# Nanobody recognition of 5-carboxymethyl-2-hydroxymuconate isomerase

The target is 5-carboxymethyl-2-hydroxymuconate isomerase from Gammaproteobacteria.

Target sequence: MPHCIIEYSEGLEASTAPADLINAVFQGALSSGLFTEPDIKTRALCYKHYQTGSKQQEFVHVTLKILSGRTIEQRSDLSEAVLKGLQVIELSDVSLTVEVCNMEKYSYAKAVQ

Starting nanobody, numbered sequentially rather than by an antibody scheme: QVQLVESGGGLVQPGGSLRLSCAASGSSIRFAPVGWYRQAPGKQRELVAHILIGGKTDYADSVKGRFTISRDNAKNTVYLQMNSLKPEDTAVYYCNELWYSPTLGRWVPARGYDSWGQGTQVTVSS

Computed backbone of the complex, before any changes:
């Protein structure tokens, strides 16, 4: 069950709708072939206060929390697929980063009501 | 913009084999879903196979077990290996980049149904 968590700097909203980031990450995660469409949970959090060096560069950072058991190759393909999804938006002068974090499958609980 | 060019079609006898190529230029298709479509005379275009970024594949029932889609990232090319060809496989074959439509619940051409290449003709006839 992938949880796709987008963190981005507020300055990015001048040129990009947060929904476009969400769609881009969703498309990347689904394109990896590791997940079924209804299981992908994507959300975004805006940061009003940030420091990115001497220039205040805008950023998007995506954390993909996935159940353990995938190979390093599968996880690497996943992070690159999501990065590609973000690059399709053609954002300019922005730092884009994606990481994949394992969640322990035997301590993960889910219910659909 | 990526451009996709189909090749490898031809005339073969029933039971024969062909390998189609979908060569990309302009940019890498390493991280894009790609599908092969076909259109027989008088028929609508149908998706026969697709491949996702991680290598996961899916096939139309009519070709499952006979066709194999694959990707060679070094050559920036997607292939369709077609074995045990039948007369009903006669069609123009097209490849396209795919996008998932949440509204339709399926993979569709990323640039719409108006963005097709020339295709490659496959004719299966004795």
């Amino acid at each position: 069950m992938p949880h796709c968590i987008i963190e981005y700097s507020e300055g990015l909203e001048a040129s990009t709708a947060p929904a476009d980031l969400i769609n881009a990450v969703f498309q990347g995660a689904l394109s990896s072939g590791l997940f079924t469409e209804p299981d992908i949970k994507t959300r975004a959090l805006c940061y009003k206060h940030y420091q990115t060096g001497s220039k205040q560069q805008e950023f998007v950072h995506v954390t993909l929390k996935i159940l353990s058991g995938r190979t390093i190759e599968q996880r690497s393909d996943l992070s690159e697929a999501v990065l590609k999804g973000l690059q399709v938006i053609e954002l300019s002068d922005v730092s884009l980063t994606v990481e994949v974090c394992n969640m322990e499958k035997y301590s993960y609980a889910k219910a659909v009501q | 913009q990526v451009q996709l060019v189909e090749s490898g079609g031809g005339l073969v006898q029933p039971g024969g084999s062909l390998r189609l190529s979908c060569a990309a230029s302009g940019s890498s298709i390493r991280f894009a879903p790609v599908g092969w479509y076909r259109q027989a005379p008088g028929k609508q275009r149908e998706l026969v196979a697709h491949i996702l970024i991680g290598g996961k594949t899916d096939y139309a029932d009519s070709v499952k077990g006979r066709f194999t889609i694959s990707r060679d990232n070094a050559k920036n090319t997607v292939y369709l290996q077609m074995n045990s060809l039948k007369p009903e496989d006669t069609a123009v074959y097209y490849c396209n980049e795919l996008w998932y439509s949440p509204t339709l619940g399926r993979w569709v051409p990323a640039r719409g149904y108006d963005s097709w290449g020339q295709g490659t003709q496959v004719t299966v006839s004795s």

Every structure and binding outcome described here is computed rather than measured.

## Round 1: L52M + P102A

Relative to the starting design, L52M + P102A is predicted to bind about the same. In the binder's CDR2, methionine keeps leucine's contact with target G33 and also reaches S31, suggesting that a flexible nonpolar chain is an adequate substitute. In CDR3, alanine gives up only proline's glancing contact with target F26. The starting design remains the running best.

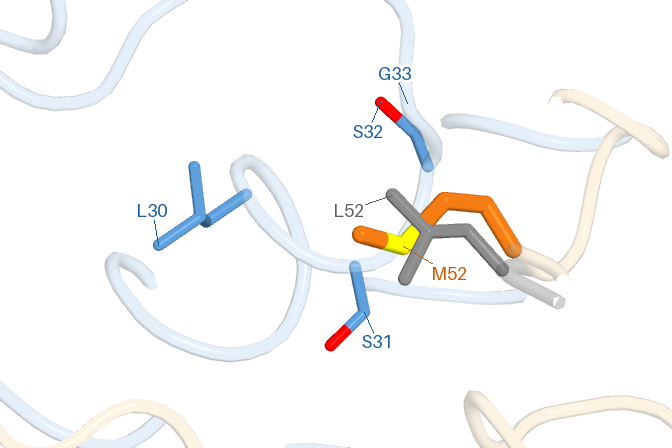
L52M beside target L30 to G33, with the old side chain in gray, the new one in orange and target residues in blue. Dashes in these pictures mark polar contacts in a single prediction; the discussion ignores those that don't recur across predictions.

## Round 2: F31E + I53T

The predicted effect of F31E + I53T is strongly unfavorable for binding. Beforehand, F31 in CDR1 lies against target E80 and K84, while I53 in CDR2 touches target S31 and A81 and shares a backbone hydrogen bond with S31. The variant cannot be placed reliably. Lost nonpolar surface or repulsion from E80 could be responsible, but the two mutations cannot be separated here.

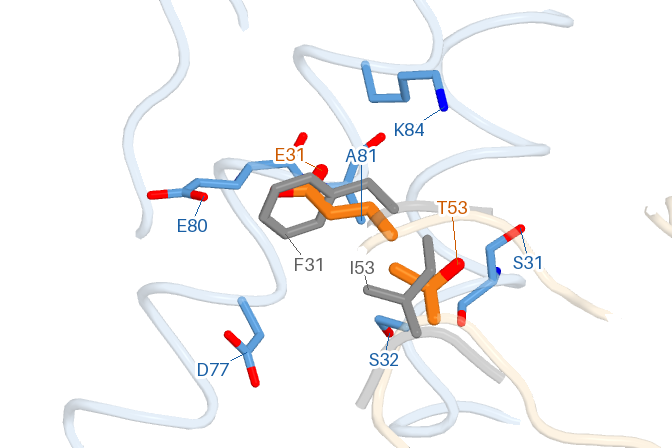
F31E + I53T laid onto the earlier pose, near target S31, E80, A81 and K84.

## Round 3: L52Q

For complex formation, L52Q brings a predicted loss. Leucine rests on target G33, whereas the glutamine variant has no dependable pose. Glycine leaves its backbone open to close packing, and a polar amide probably covers it less favorably than leucine or methionine.

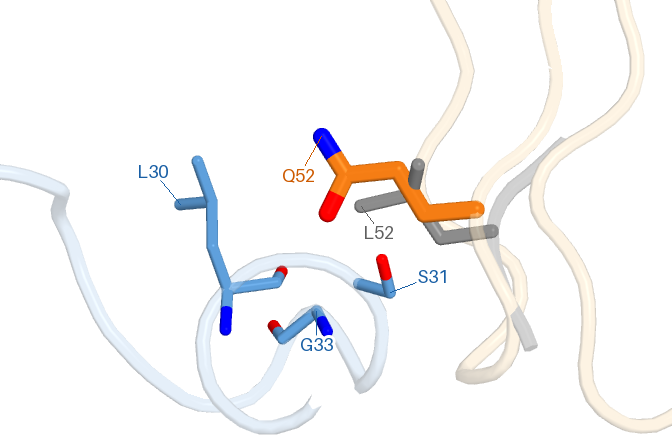
L52Q beside target L30, S31 and G33.

## Round 4: Y100K

Relative to the running best, Y100K is expected to bind far worse. In CDR3, Y100 spreads across target F26, L30 and E37, and its backbone hydrogen-bonds to Q27. With lysine, no convincing complex emerges. Its charge could in principle pair with E37, but a thin chain apparently cannot replace a broad ring on this partly hydrophobic patch.

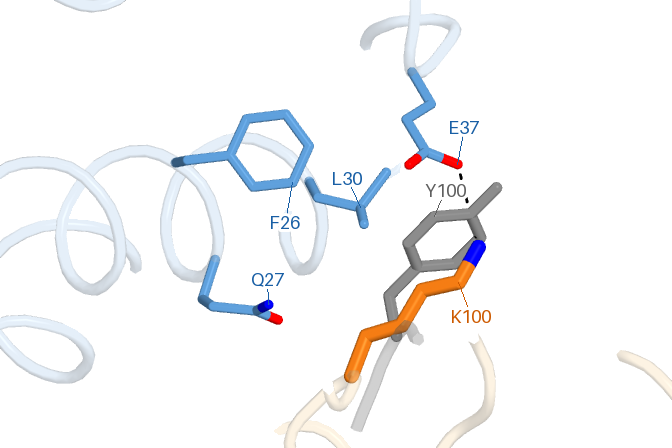
Y100K with target F26, Q27, L30 and E37.

## Round 5: L52Y + W107S

The computed effect of L52Y + W107S is strongly unfavorable. Binder L52 originally covers target G33, and W107 in CDR3 covers target L30. After mutation, the binder's placement is uncertain. Tyrosine may crowd G33, and serine may leave the hydrophobic L30 uncovered; either could account for the loss.

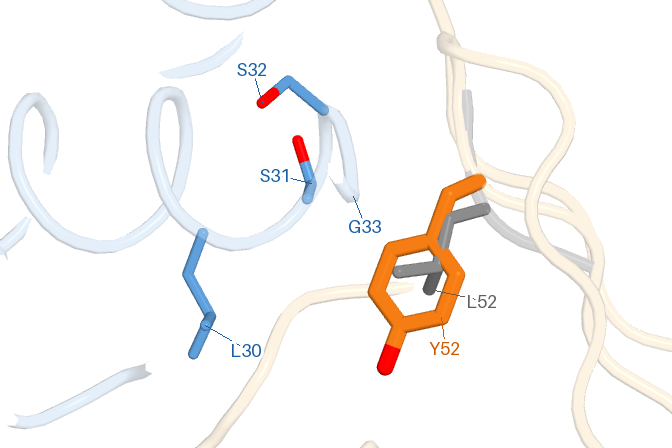
L52Y beside target L30 to G33.

## Round 6: G54Y + W99T

G54Y + W99T produces a large predicted loss in complex formation. In the running best, G54 in CDR2 makes a backbone hydrogen bond with target S32, and W99 in CDR3 leans on target Q27. The variant settles into no reliable arrangement. Adding a bulky ring at one site or removing one from the other might each be disruptive.

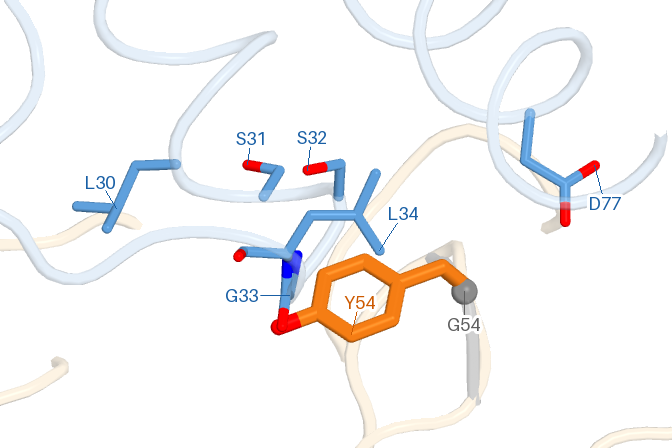
G54Y laid onto the earlier pose, near target S32, G33, L34 and D77.

## Round 7: I53V

Relative to the running best, I53V is predicted to bind better. Valine retains the backbone hydrogen bond with target S31 and the packing against S31 and A81, so the contacts do not explain the gain. Perhaps the shorter branched chain fits more easily between the target's helices. I53V is carried forward.

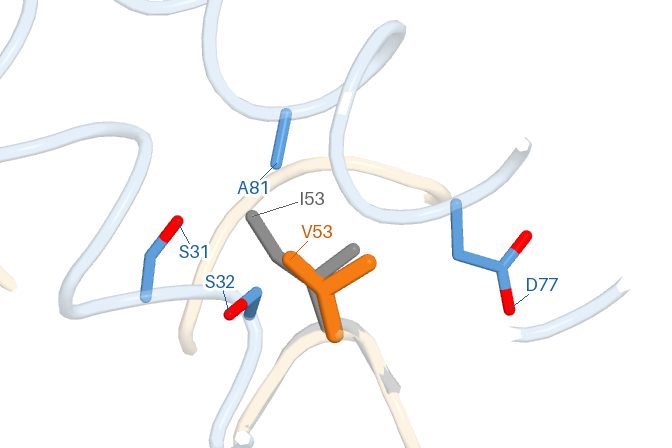
I53V among target S31, S32, D77 and A81.

## Round 8: S28E

The modelled effect of S28E is unfavorable for binding. This CDR1 position only grazes target K84, whether it holds serine or glutamate. No salt bridge appears despite the opposite charges, and the contacts leave the decline unexplained.

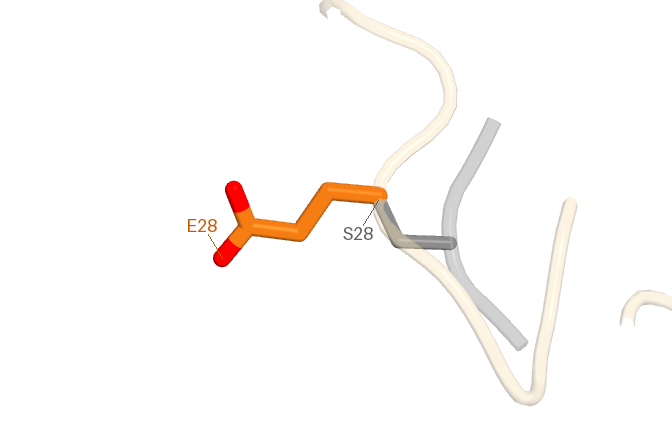
S28E, with no target residue close enough to be drawn.

## Round 9: V53T

The predicted consequence of V53T is a loss in binding. Threonine keeps the backbone bond with target S31 and adds hydrogen bonds to the backbone of S31 and S32, but loses the packing against A81. Because threonine and valine are similar in shape, the result suggests that the new bonds do not repay the lost nonpolar contact and the cost of taking a hydroxyl out of water.

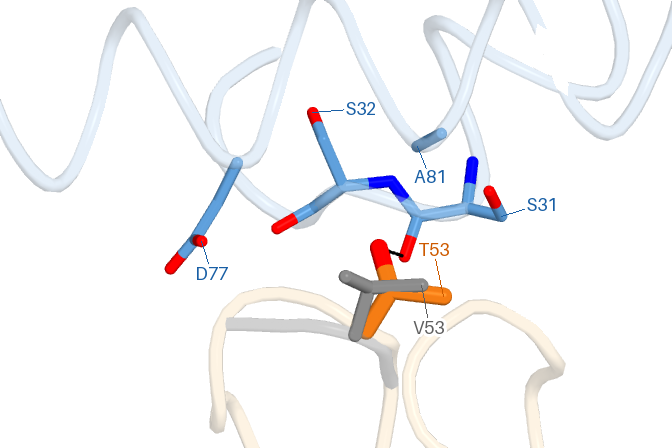
V53T among target S31, S32, D77 and A81.

## Round 10: G54L

Relative to the running best, G54L is expected to bind better. Leucine preserves glycine's backbone hydrogen bond with target S32 and adds packing against S32, L34, Q74 and D77. Binder V53 now touches S32 as well. The side chain appears to fill vacant space without disturbing the backbone pairing. G54L joins I53V in the running best.

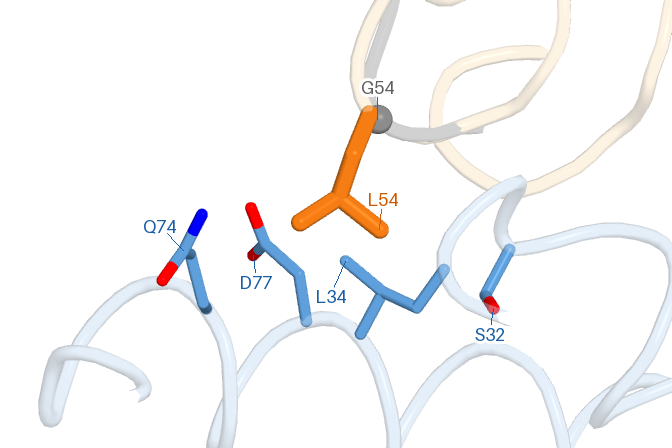
G54L with target S32, L34, Q74 and D77.

## Round 11: F31A + L54A

The computed effect of F31A + L54A is unfavorable. Binder F31 by now spans target D77, E80, A81 and K84, of which alanine keeps only E80 and K84. Binder A54 retains the backbone bond and touches target L34 and D77, but no longer packs against S32 or Q74. Although binder V53 gains contact with D77, the reduced coverage probably outweighs it. Each mutation's share is unknown.

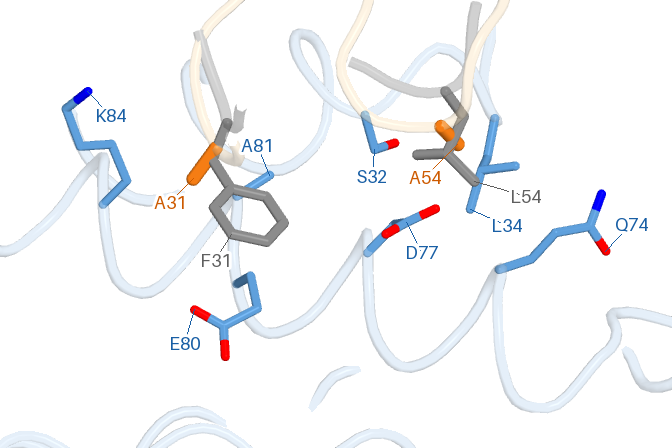
F31A + L54A near target S32, L34, Q74, D77, E80, A81 and K84.

## Round 12: P33L

For complex formation, P33L brings a large predicted loss. Both residues at this CDR1 position touch target S31, but with leucine, binder V53 loses its packing against target S32 and A81. Compact, rigid proline may therefore help the neighboring CDR2 sit closely on the target.

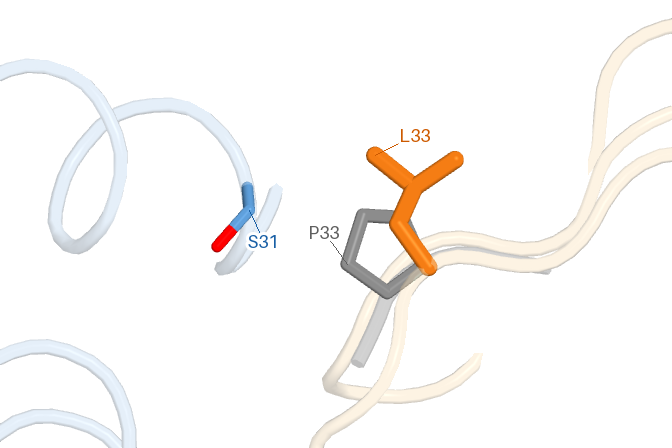
P33L beside target S31.

## Round 13: V53L

Relative to the running best, V53L is predicted to bind worse. Leucine keeps the backbone bond and the contacts with target S31, S32 and A81, while binder F31 loses touch with target D77. Together with round 7, this suggests a snug site where chains larger than valine fit less comfortably.

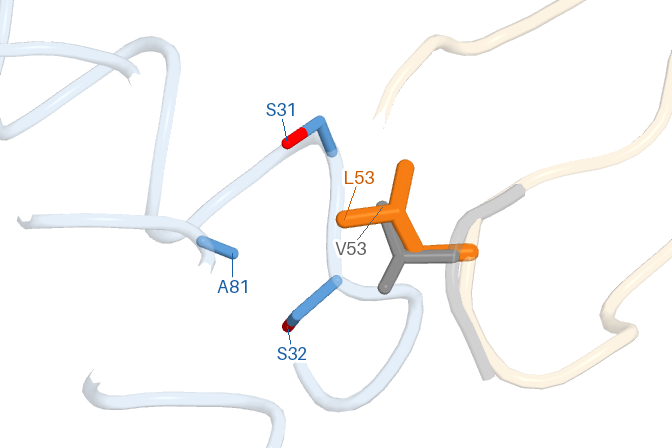
V53L with target S31, S32 and A81.

## Round 14: K56E + W107I

The modelled effect of K56E + W107I is strongly unfavorable. Beforehand, K56 in CDR2 lies against target G33, and binder W107 covers target L30 and S31. The variant yields no trustworthy pose. Both rounds that replace W107 fare badly, which hints that its large ring matters, but neither isolates it, and here the charge reversal could also be responsible.

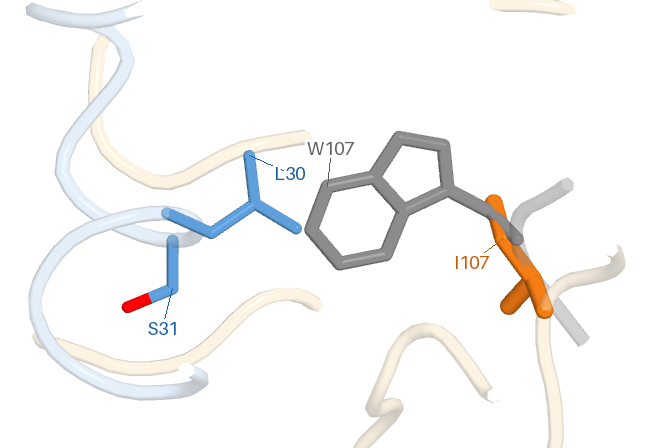
W107I beside target L30 and S31.

## Round 15: L52I

The predicted consequence of L52I is a large loss in binding. The residue's contact shifts from target G33 to S31. Binder L54 loses its backbone bond with target S32 and its contact with Q74, and binder W107 parts from S31. New contacts from binder W99 to target V88 and binder P102 to target F26 do not compensate. Isoleucine branches next to the backbone, unlike leucine and methionine, and this probably unseats CDR2.

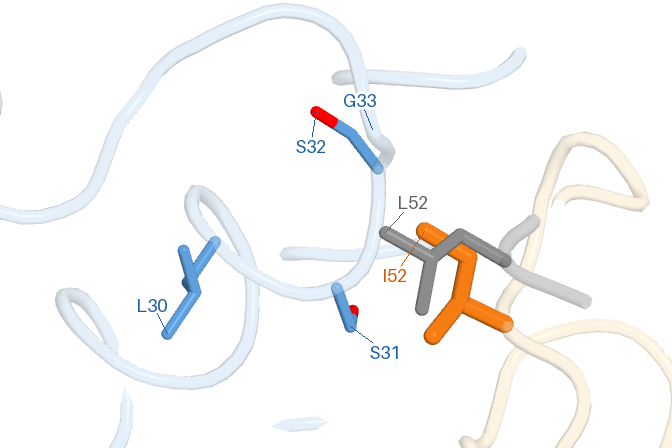
L52I beside target L30 to G33.

## Round 16: A32S + P102L

Relative to the running best, A32S + P102L is expected to bind better. In CDR1, A32 has no lasting target contact, whereas serine's hydroxyl hydrogen-bonds to target K84. In CDR3, P102 merely brushes target F26 and Q27, whereas the longer leucine packs against F26 and E37. Either mutation or both could supply the gain, and both are carried forward.

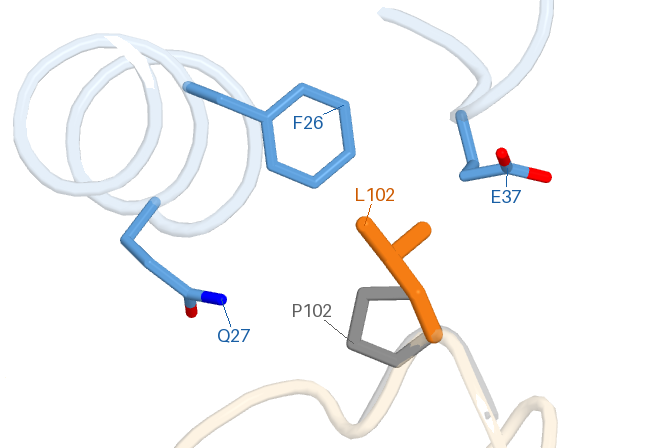
P102L with target F26, Q27 and E37.

## Round 17: L54F

The computed effect of L54F is strongly unfavorable. Phenylalanine keeps leucine's packing partners and also reaches target L78, but loses the backbone hydrogen bond with target S32. Target A81 now touches binder F31 instead of V53. The ring seems to wedge CDR2 out of position, a reading also consistent with the tyrosine in round 6.

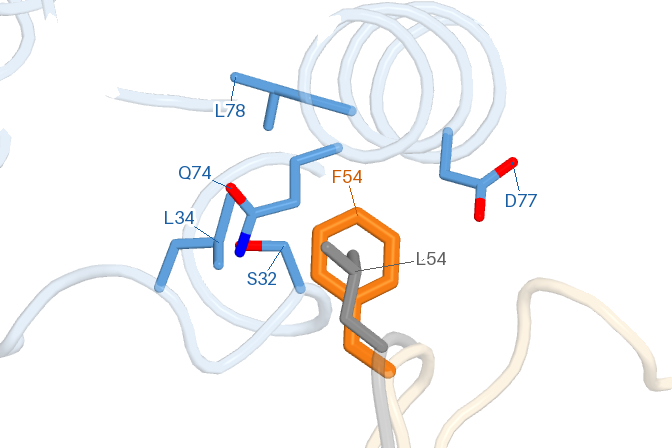
L54F among target S32, L34, Q74, D77 and L78.

## What this target wants from a binder

The overall best design comes from round 16 and carries A32S + I53V + G54L + P102L. It is predicted to bind far better than the start, with moderate confidence in the modelled interface.

Final sequence: QVQLVESGGGLVQPGGSLRLSCAASGSSIRFSPVGWYRQAPGKQRELVAHILVLGKTDYADSVKGRFTISRDNAKNTVYLQMNSLKPEDTAVYYCNELWYSLTLGRWVPARGYDSWGQGTQVTVSS

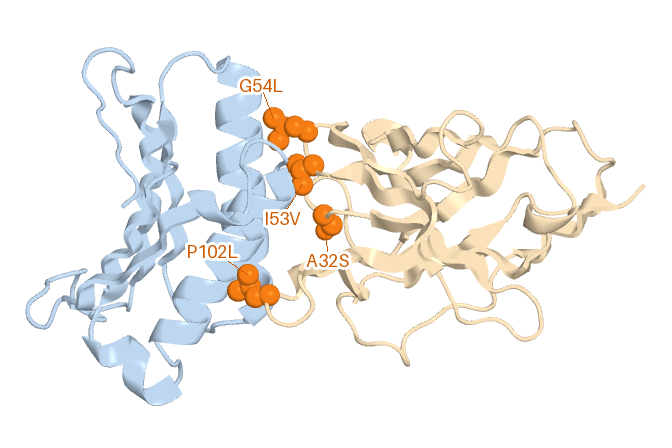
The final complex, with the target in pale blue, the binder in pale orange and the side chains that differ from the start as orange spheres.

The predictions favor a CDR2 whose backbone pairs with target S31 and S32, supported by closely fitted nonpolar side chains. Binder position 52 suits leucine and appears to tolerate methionine. Position 53 does best with valine, and position 54 with leucine, which reaches target L34, Q74 and D77 while keeping the backbone bond.

On one side, the favored CDR3 places aromatic W99, Y100 and W107, along with L102, over target F26, Q27, L30 and E37; of these, only Y100 is tested alone. On the other, CDR1 keeps P33, lays F31 against target D77 and E80, and offers a serine to target K84. The final model also has salt bridges from binder R30 to target D77 and binder E97 to target K84, neither tested by mutation.

The predictions disfavor glutamine or isoleucine at binder position 52, polar or larger replacements for V53, an aromatic ring at 54, leucine at 33 and lysine at 100. Extra contacts appear to be a poor trade when they cost the backbone pairing or the close fit of CDR2.